# Antibody Fv design against Activator of Hsp90 ATPase homolog 1-like protein

The target was Activator of Hsp90 ATPase homolog 1-like protein from Bacteroidota.

Target sequence: MERVKFTSEFICRASPNIVYQFLTDPACLTRWFCDEVDINDQTYTFVWEGSAEIAELIEDKEGVMVRFAWEDADDDDEYLEFSITKSPVTGETIVYVTDFADDDEVDDQRALWESQLQRMKAKMGG

Starting design: VH: QVQLQQWGAGLLKPSETLSLTCAVYGGSIGDATLSWIRQPPGKGLEWIGEITPTGNTRYNPSLKSRVTMSVDTSKNQFSLKVSSVTAADTAVYFCARSPFGRYQLQVWGKGTTVTVSS VL: QSVLTQPPSASGTPGQRVSISCSGSSSDFGKMKVWWYQQLPGTAPKLLIFNNKRRPSGVPDRFSGSKSGTSASLAISGLRSEDEADYYCAARDKSLKAYVFGTGTKVTVL

Predicted starting complex, target first:
Amino acid sequence: MERVKFTSEFICRASPNIVYQFLTDPACLTRWFCDEVDINDQTYTFVWEGSAEIAELIEDKEGVMVRFAWEDADDDDEYLEFSITKSPVTGETIVYVTDFADDDEVDDQRALWESQLQRMKAKMGG
Amino acid sequence: QVQLQQWGAGLLKPSETLSLTCAVYGGSIGDATLSWIRQPPGKGLEWIGEITPTGNTRYNPSLKSRVTMSVDTSKNQFSLKVSSVTAADTAVYFCARSPFGRYQLQVWGKGTTVTVSS
Amino acid sequence: QSVLTQPPSASGTPGQRVSISCSGSSSDFGKMKVWWYQQLPGTAPKLLIFNNKRRPSGVPDRFSGSKSGTSASLAISGLRSEDEADYYCAARDKSLKAYVFGTGTKVTVL
Repeated sequence: MERVKFTSEFICRASPNIVYQFLTDPACLTRWFCDEVDINDQTYTFVWEGSAEIAELIEDKEGVMVRFAWEDADDDDEYLEFSITKSPVTGETIVYVTDFADDDEVDDQRALWESQLQRMKAKMGG
Repeated sequence: QVQLQQWGAGLLKPSETLSLTCAVYGGSIGDATLSWIRQPPGKGLEWIGEITPTGNTRYNPSLKSRVTMSVDTSKNQFSLKVSSVTAADTAVYFCARSPFGRYQLQVWGKGTTVTVSS
Repeated sequence: QSVLTQPPSASGTPGQRVSISCSGSSSDFGKMKVWWYQQLPGTAPKLLIFNNKRRPSGVPDRFSGSKSGTSASLAISGLRSEDEADYYCAARDKSLKAYVFGTGTKVTVL
């Protein structure tokens, strides 16, 4: 069983600053990502159905990129990263999600991110 | 709160197919991994299998040849079939639900007793 | 197939601390996350600990989990009569793609 790094691409009309807000602001995060979130300094405590998952925000470049390290990650070098660019051709915002999964679970994890990012896109107005 | 209600035939003859259904209330099956677990009388818990929102299934290797799980998204329900039952399949069967991308069996049904006659 | 071995029983008097071990036969046990379930008599199991040490909301802090590279442990401090139950560890066996329950421990409160 191998841990695999993978990246998924997502396109939306919201500006990079709006996307950044939806990735970091507790009032925005609870609209698409989790049921509850508490932020203390750089520590994010996300709650799904009464169960808490803790991550540290280890990289934070406003409007450009955020990177979370899960407390219970399989490997200390793993992370969850969102990076944000703007297409110079179309003007649309491109969001890249980088995550890690077991090699036979990558397809499921991509489907999870597709579902979650579509929810985020809908809440941002497209 | 998410709740599970389960039902199905409780008394079977050998060689019949066990069929159980579990309905999810207060949450969508599309954002969860759904599982079946059984417990023979006086014995421990045995995981039967799971189905993910993308339709991927994973089954206990000792049961894999006889087990099928399915989802009915329009009814917010999922089902278990176990073919060719014997007395060894007599157990309480539980459905359970995990948040998508997680494996903890966070919400459980109350169980359905299935007896296979000798 | 992976086996998660638990002692068949444990006991204590009210107020005592009881620990239940969970040992995996797989060489990958150190990378596995362990869950703990409580099963009161005649009821469905209930999630008690997830991801080695995390408590879901509603689980008292007298229940704690820990894990070393060779075993996991559930501890019940301040033992109460209502803690009399069966306790199961569980882990995901990555090579078999299977969720595996431990053999179970019956805790008796004397």

All structures and effects on binding were computed, not measured, and may be mistaken.

## CDR-H2, CDR-H3 and the light-chain contacts

With H:R58N and L:K94S, affinity was predicted to fall. (H: and L: mark the binder's heavy and light chains, target residues have no prefix, and each chain is numbered sequentially.) H:R58 in CDR-H2 had formed a salt bridge with D108, whereas asparagine found no lasting partner. L:K94 in CDR-L3 had bridged D74 and D102 and rested against M1, but serine only grazed M1 and D102. Removing two positive charges from acidic surroundings probably caused the decline, and the starting sequence remained the working design.

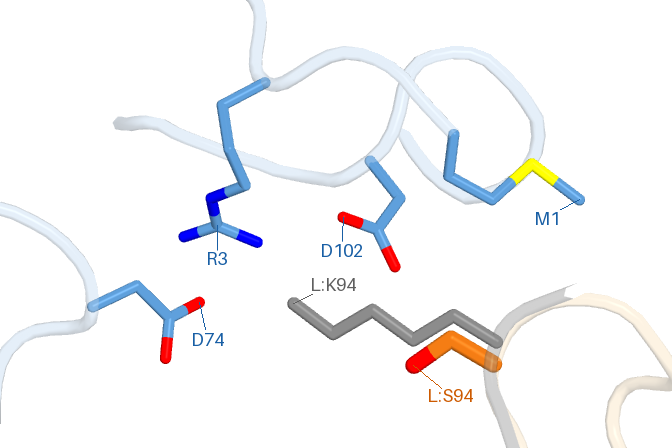
L:K94S is shown with the old side chain in gray, the new one in orange, and target residues M1, R3, D74 and D102 in blue. Dashes in these pictures mark polar contacts in a single prediction; the text counts only contacts that most of the models share.

H:G101A with L:F50L appeared inconsequential for predicted binding. Alanine in CDR-H3 brushed Q109 and L112 as lightly as glycine had, and leucine in the light-chain framework lay against S51 much like phenylalanine. H:N56 lost its contacts with D108 at no evident net cost. Neither mutation was kept.

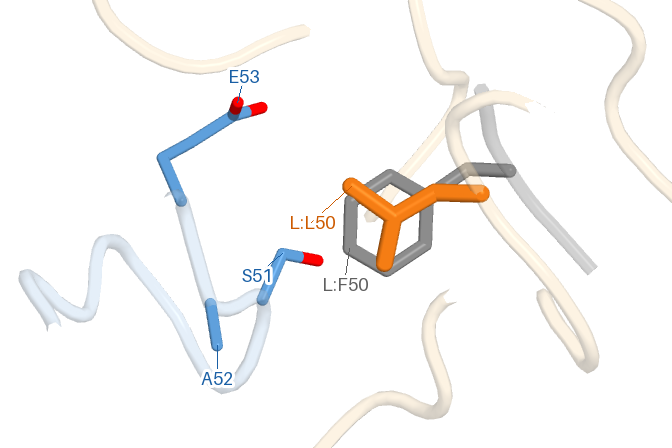
L:F50L is shown beside target residues S51, A52 and E53.

The next mutant carried H:Y103R and L:K94R; its computed affinity exceeded that of the working design. In CDR-H3, a tyrosine hydrogen bond to E105 gave way to arginine salt bridges with D102 and E105. L:R94 retained the lysine's partners, although it sat near the like-charged R3. The new bridges were a plausible source of the gain, but neither mutation was tested alone. Both were carried forward.

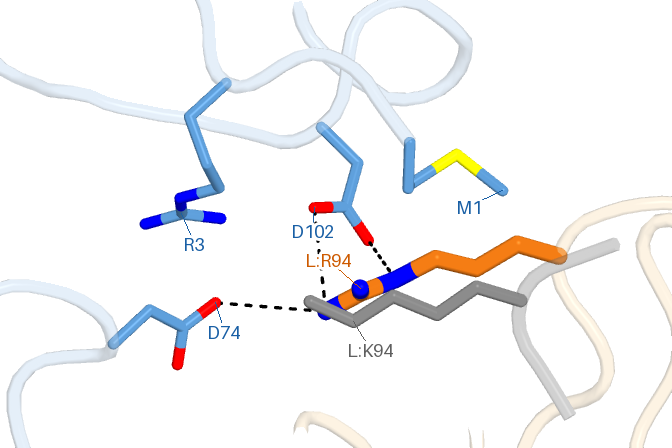
L:K94R is shown among target residues M1, R3, D74 and D102.

Next came H:T52A with H:Q104I, which left modelled binding about the same. The threonine in CDR-H2 had leaned on D108, which alanine hardly reached, but neighbouring H:T54 and H:N56 closed against that aspartate, perhaps compensating. H:I104, like the glutamine before it, only skimmed the target around S51. The pair was set aside.

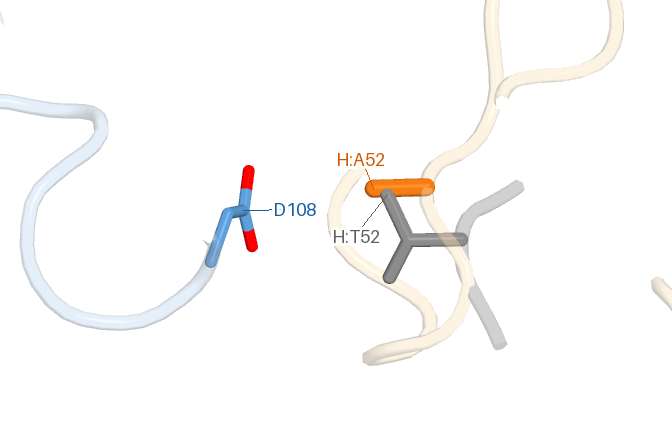
H:T52A is shown next to target residue D108.

## The light-chain loops, from E71 to D104

With L:K33R, L:P56H and L:R94H, affinity was expected to decrease. Arginine in CDR-L1 preserved the bonds to D74 and the D72 backbone but brought its charge close to R3, while L:H56 gained packing against G50. L:H94 still touched M1 and hydrogen-bonded to D102, yet lost both salt bridges. Histidine is mostly uncharged at neutral pH, so it may have been a poor substitute between two aspartates. None of the three was retained.

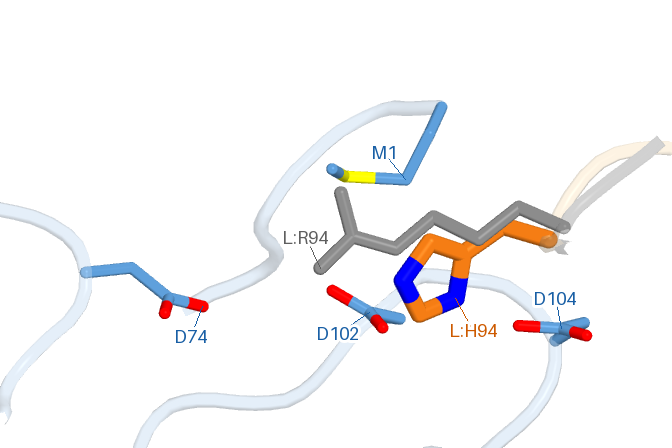
L:R94H is shown with target residues M1, D74, D102 and D104.

L:F50M with L:R94Y appeared detrimental to predicted binding. Methionine maintained the framework contact with S51. Tyrosine covered M1 and D102 but could not replace the bridges to D74 and D102, and nearby L:R92 also lost its bridge to D102. This suggested that packing alone was insufficient at L:94. The working design stayed as it was.

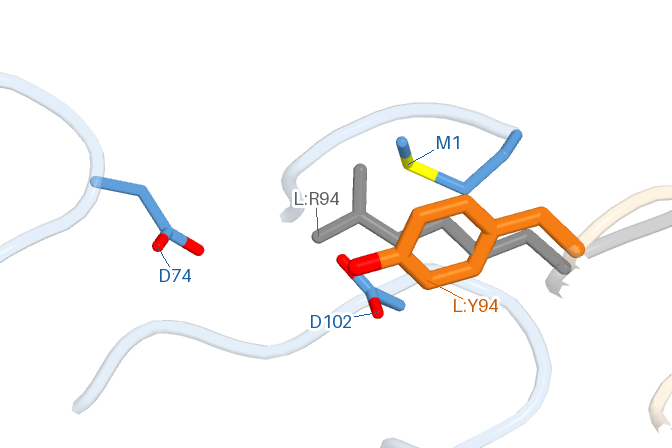
L:R94Y is shown with target residues M1, D74 and D102.

Another mutant combined H:R103K, L:R54F and L:K97H; its computed affinity fell below that of the working design. H:K103 bridged E105 but no longer D102. Phenylalanine in CDR-L2 lay against E71 and D72, where arginine had paired with both charges. L:H97 gained a hydrogen bond to D104, while L:R92 lost its bridges to D102 and D104. The combined loss of charge pairing probably outweighed the new contacts, and the mutant was dropped.

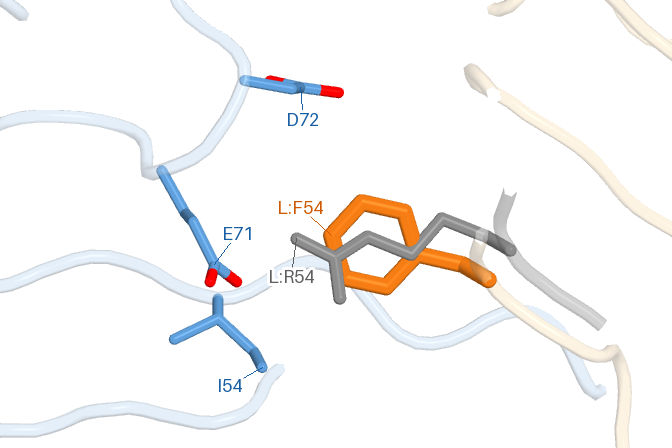
L:R54F is shown near target residues I54, E71 and D72.

## The heavy-chain loops, around D108 and W48

H:R58H and L:K53Y followed, and together they hurt modelled binding. Histidine gave up the D108 salt bridge without finding another stable contact. L:53 remained peripheral, grazing E71 instead of D72, so the lost charge at H:58 seemed the likelier cause. Neither mutation was adopted.

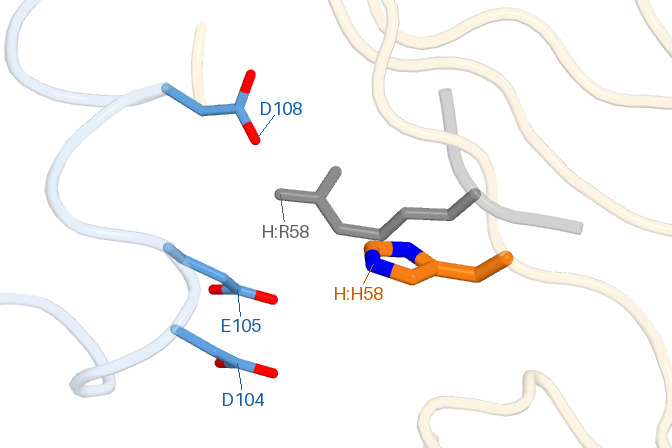
H:R58H is shown with target residues D104, E105 and D108.

With H:R58K and H:P99F, affinity was predicted to stay about level. Lysine formed a salt bridge with E105 in place of D108, and phenylalanine in CDR-H3 extended the proline's contact with E49 to W48. Set beside the asparagine and histidine mutants, this hinted that a positive charge at H:58 mattered more than its exact partner, although H:F99 could have masked a cost. The pair was not kept.

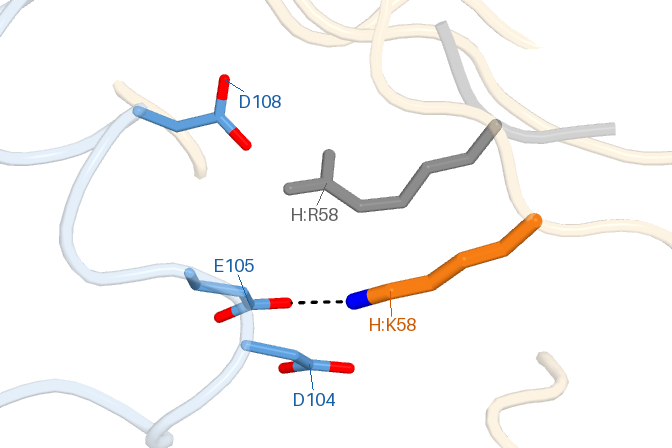
H:R58K is shown with target residues D104, E105 and D108.

H:T33Y with H:R102T appeared beneficial to predicted binding. H:T33 in CDR-H1 had made no persistent contact, and tyrosine just reached E105, D108 and L112. H:T102 replaced the arginine's salt bridge to E53 with a hydrogen bond and sat against S51 rather than W48. Elsewhere, H:D31 gained a hydrogen bond to S115 and H:V2 and H:P53 gained packing, while H:R58 lost its D108 bridge. A better overall fit may have repaid the lost salt bridges. Both mutations entered the working design.

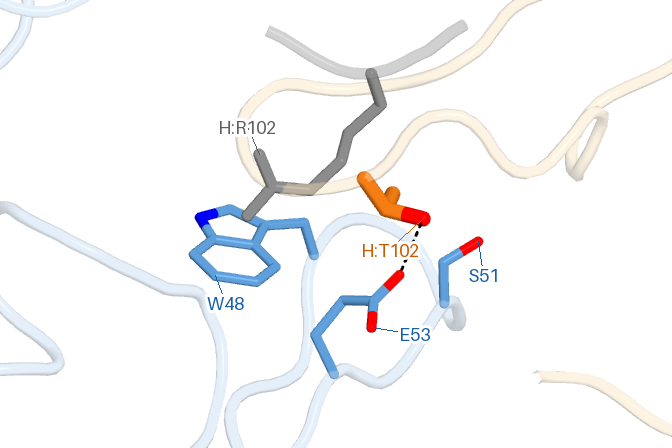
H:R102T is shown beside target residues W48, S51 and E53.

## CDR-H3 and CDR-L2, around E53 and D72

The following mutant carried H:G101Y and L:N51Y; its computed affinity was far below that of the working design. H:Y101 pressed against W48, which glycine had scarcely met. L:Y51 in CDR-L2 exchanged hydrogen bonds with E53 and E71 for packing against E53 and D72, and H:P53 and H:T54 lost contacts with D108. Two added rings may have unsettled this polar region, though their effects could not be separated. Both were discarded.

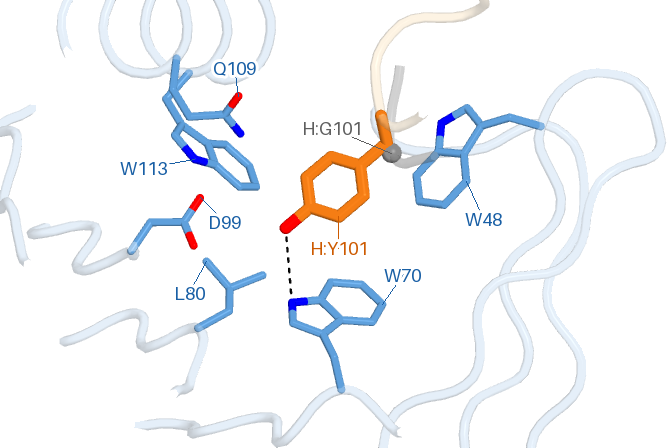
H:G101Y is shown among target residues including W48, W70, Q109 and W113.

Then came H:Y33N with L:N51K, which sharply weakened modelled binding. H:N33 lost the tyrosine's light contacts, while H:D31 parted from S115 and H:P53 from D108 and L112. L:K51 traded the asparagine's hydrogen bonds for salt bridges with E53 and D72, which looked favorable and did not explain the drop. A looser hold on the target's helix was one possible cause. The working design was unchanged.

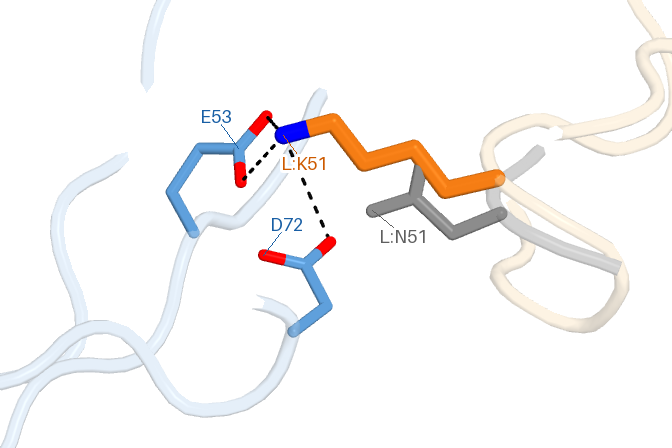
L:N51K is shown with target residues E53 and D72, with the old binder laid onto the new pose.

With H:P99Q and H:G101R, affinity was expected to rise. Where proline had rested on W48 and E49, glutamine hydrogen-bonded to E49 and the W48 backbone. H:R101, in place of a barely engaged glycine, bridged E53 and D72 and lay against W70. Unlike alanine or tyrosine, arginine offered both reach and positive charge, which may have suited this site. H:Y33 also engaged D108 and Q109, although H:F100 lost hydrophobic contacts. The two mutations shared the credit and were kept.

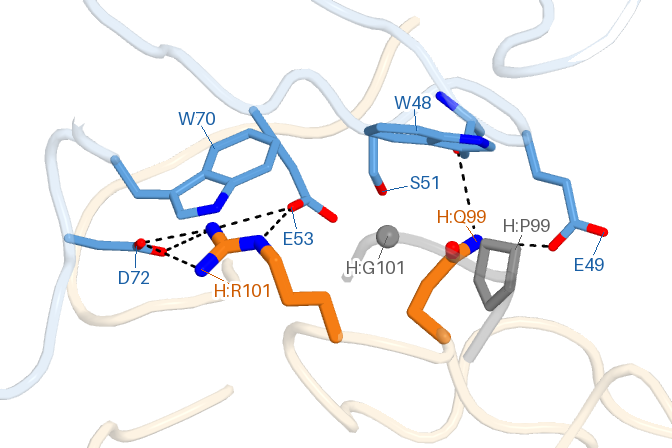
H:P99Q and H:G101R are shown with target residues W48, E49, S51, E53, W70 and D72.

H:T52A, L:K33Y and L:R54K together appeared to benefit predicted binding. H:A52 still touched D108 but lost the hydrogen bond. L:Y33 kept the bond to the D72 backbone without the D74 salt bridge, and L:K54 kept the E71 bridge without touching I54. These local losses did not explain the gain. Changes elsewhere may have contributed, including a restored bridge from H:R58 to D108 and a backbone hydrogen bond from H:V2 to E49. All three mutations were retained.

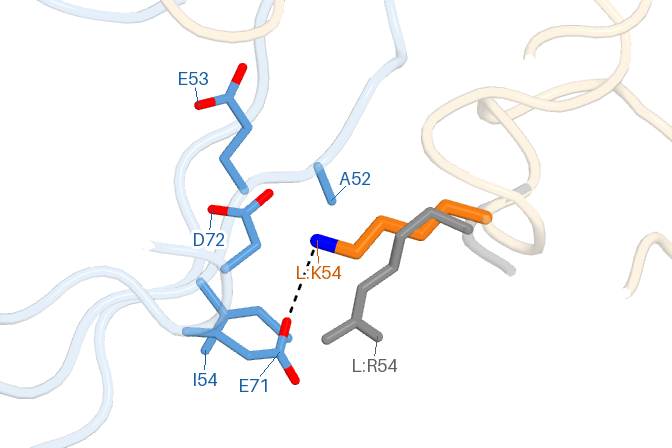
L:R54K is shown near target residues A52, E53, I54, E71 and D72.

## The whole interface

That mutant was the best overall, with predicted binding far better than at the start. It carried H:T33Y, H:T52A, H:P99Q, H:G101R, H:R102T, H:Y103R, L:K33Y, L:R54K and L:K94R, and its interface was modelled with confidence.

Final design: VH: QVQLQQWGAGLLKPSETLSLTCAVYGGSIGDAYLSWIRQPPGKGLEWIGEIAPTGNTRYNPSLKSRVTMSVDTSKNQFSLKVSSVTAADTAVYFCARSQFRTRQLQVWGKGTTVTVSS VL: QSVLTQPPSASGTPGQRVSISCSGSSSDFGKMYVWWYQQLPGTAPKLLIFNNKKRPSGVPDRFSGSKSGTSASLAISGLRSEDEADYYCAARDRSLKAYVFGTGTKVTVL

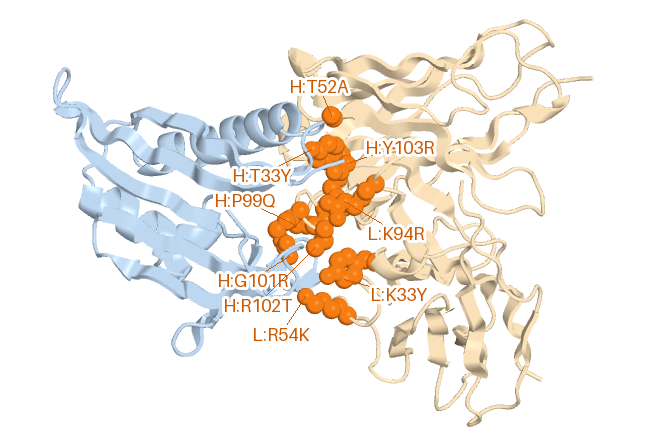
The final complex is shown with the target in pale blue, the binder in pale orange, and side chains that differ from the start as orange spheres.

The predictions favored long, positive side chains facing the target's acidic patches: arginine or lysine at L:94 for D74 and D102, at L:54 for E71 and at H:58 for D108 or E105, and arginine at H:103 for E105 and at H:101 for E53 and D72. Between these, they favored neutral hydrogen-bonding residues at H:99, H:102 and L:51, with H:Y33 against the helix and H:F100 against F33, W48 and L112 in the final model. Because mutations always came in groups, each preference remained an inference.

The predictions argued against neutral or aromatic replacements at L:94, L:54 and H:58, and for caution at L:N51, which was mutated in both of the steepest declines. Positive charge was not favored everywhere, since H:102 and L:33 both gave it up in improved mutants. A new salt bridge seemed worth having only when the rest of the interface could accommodate it.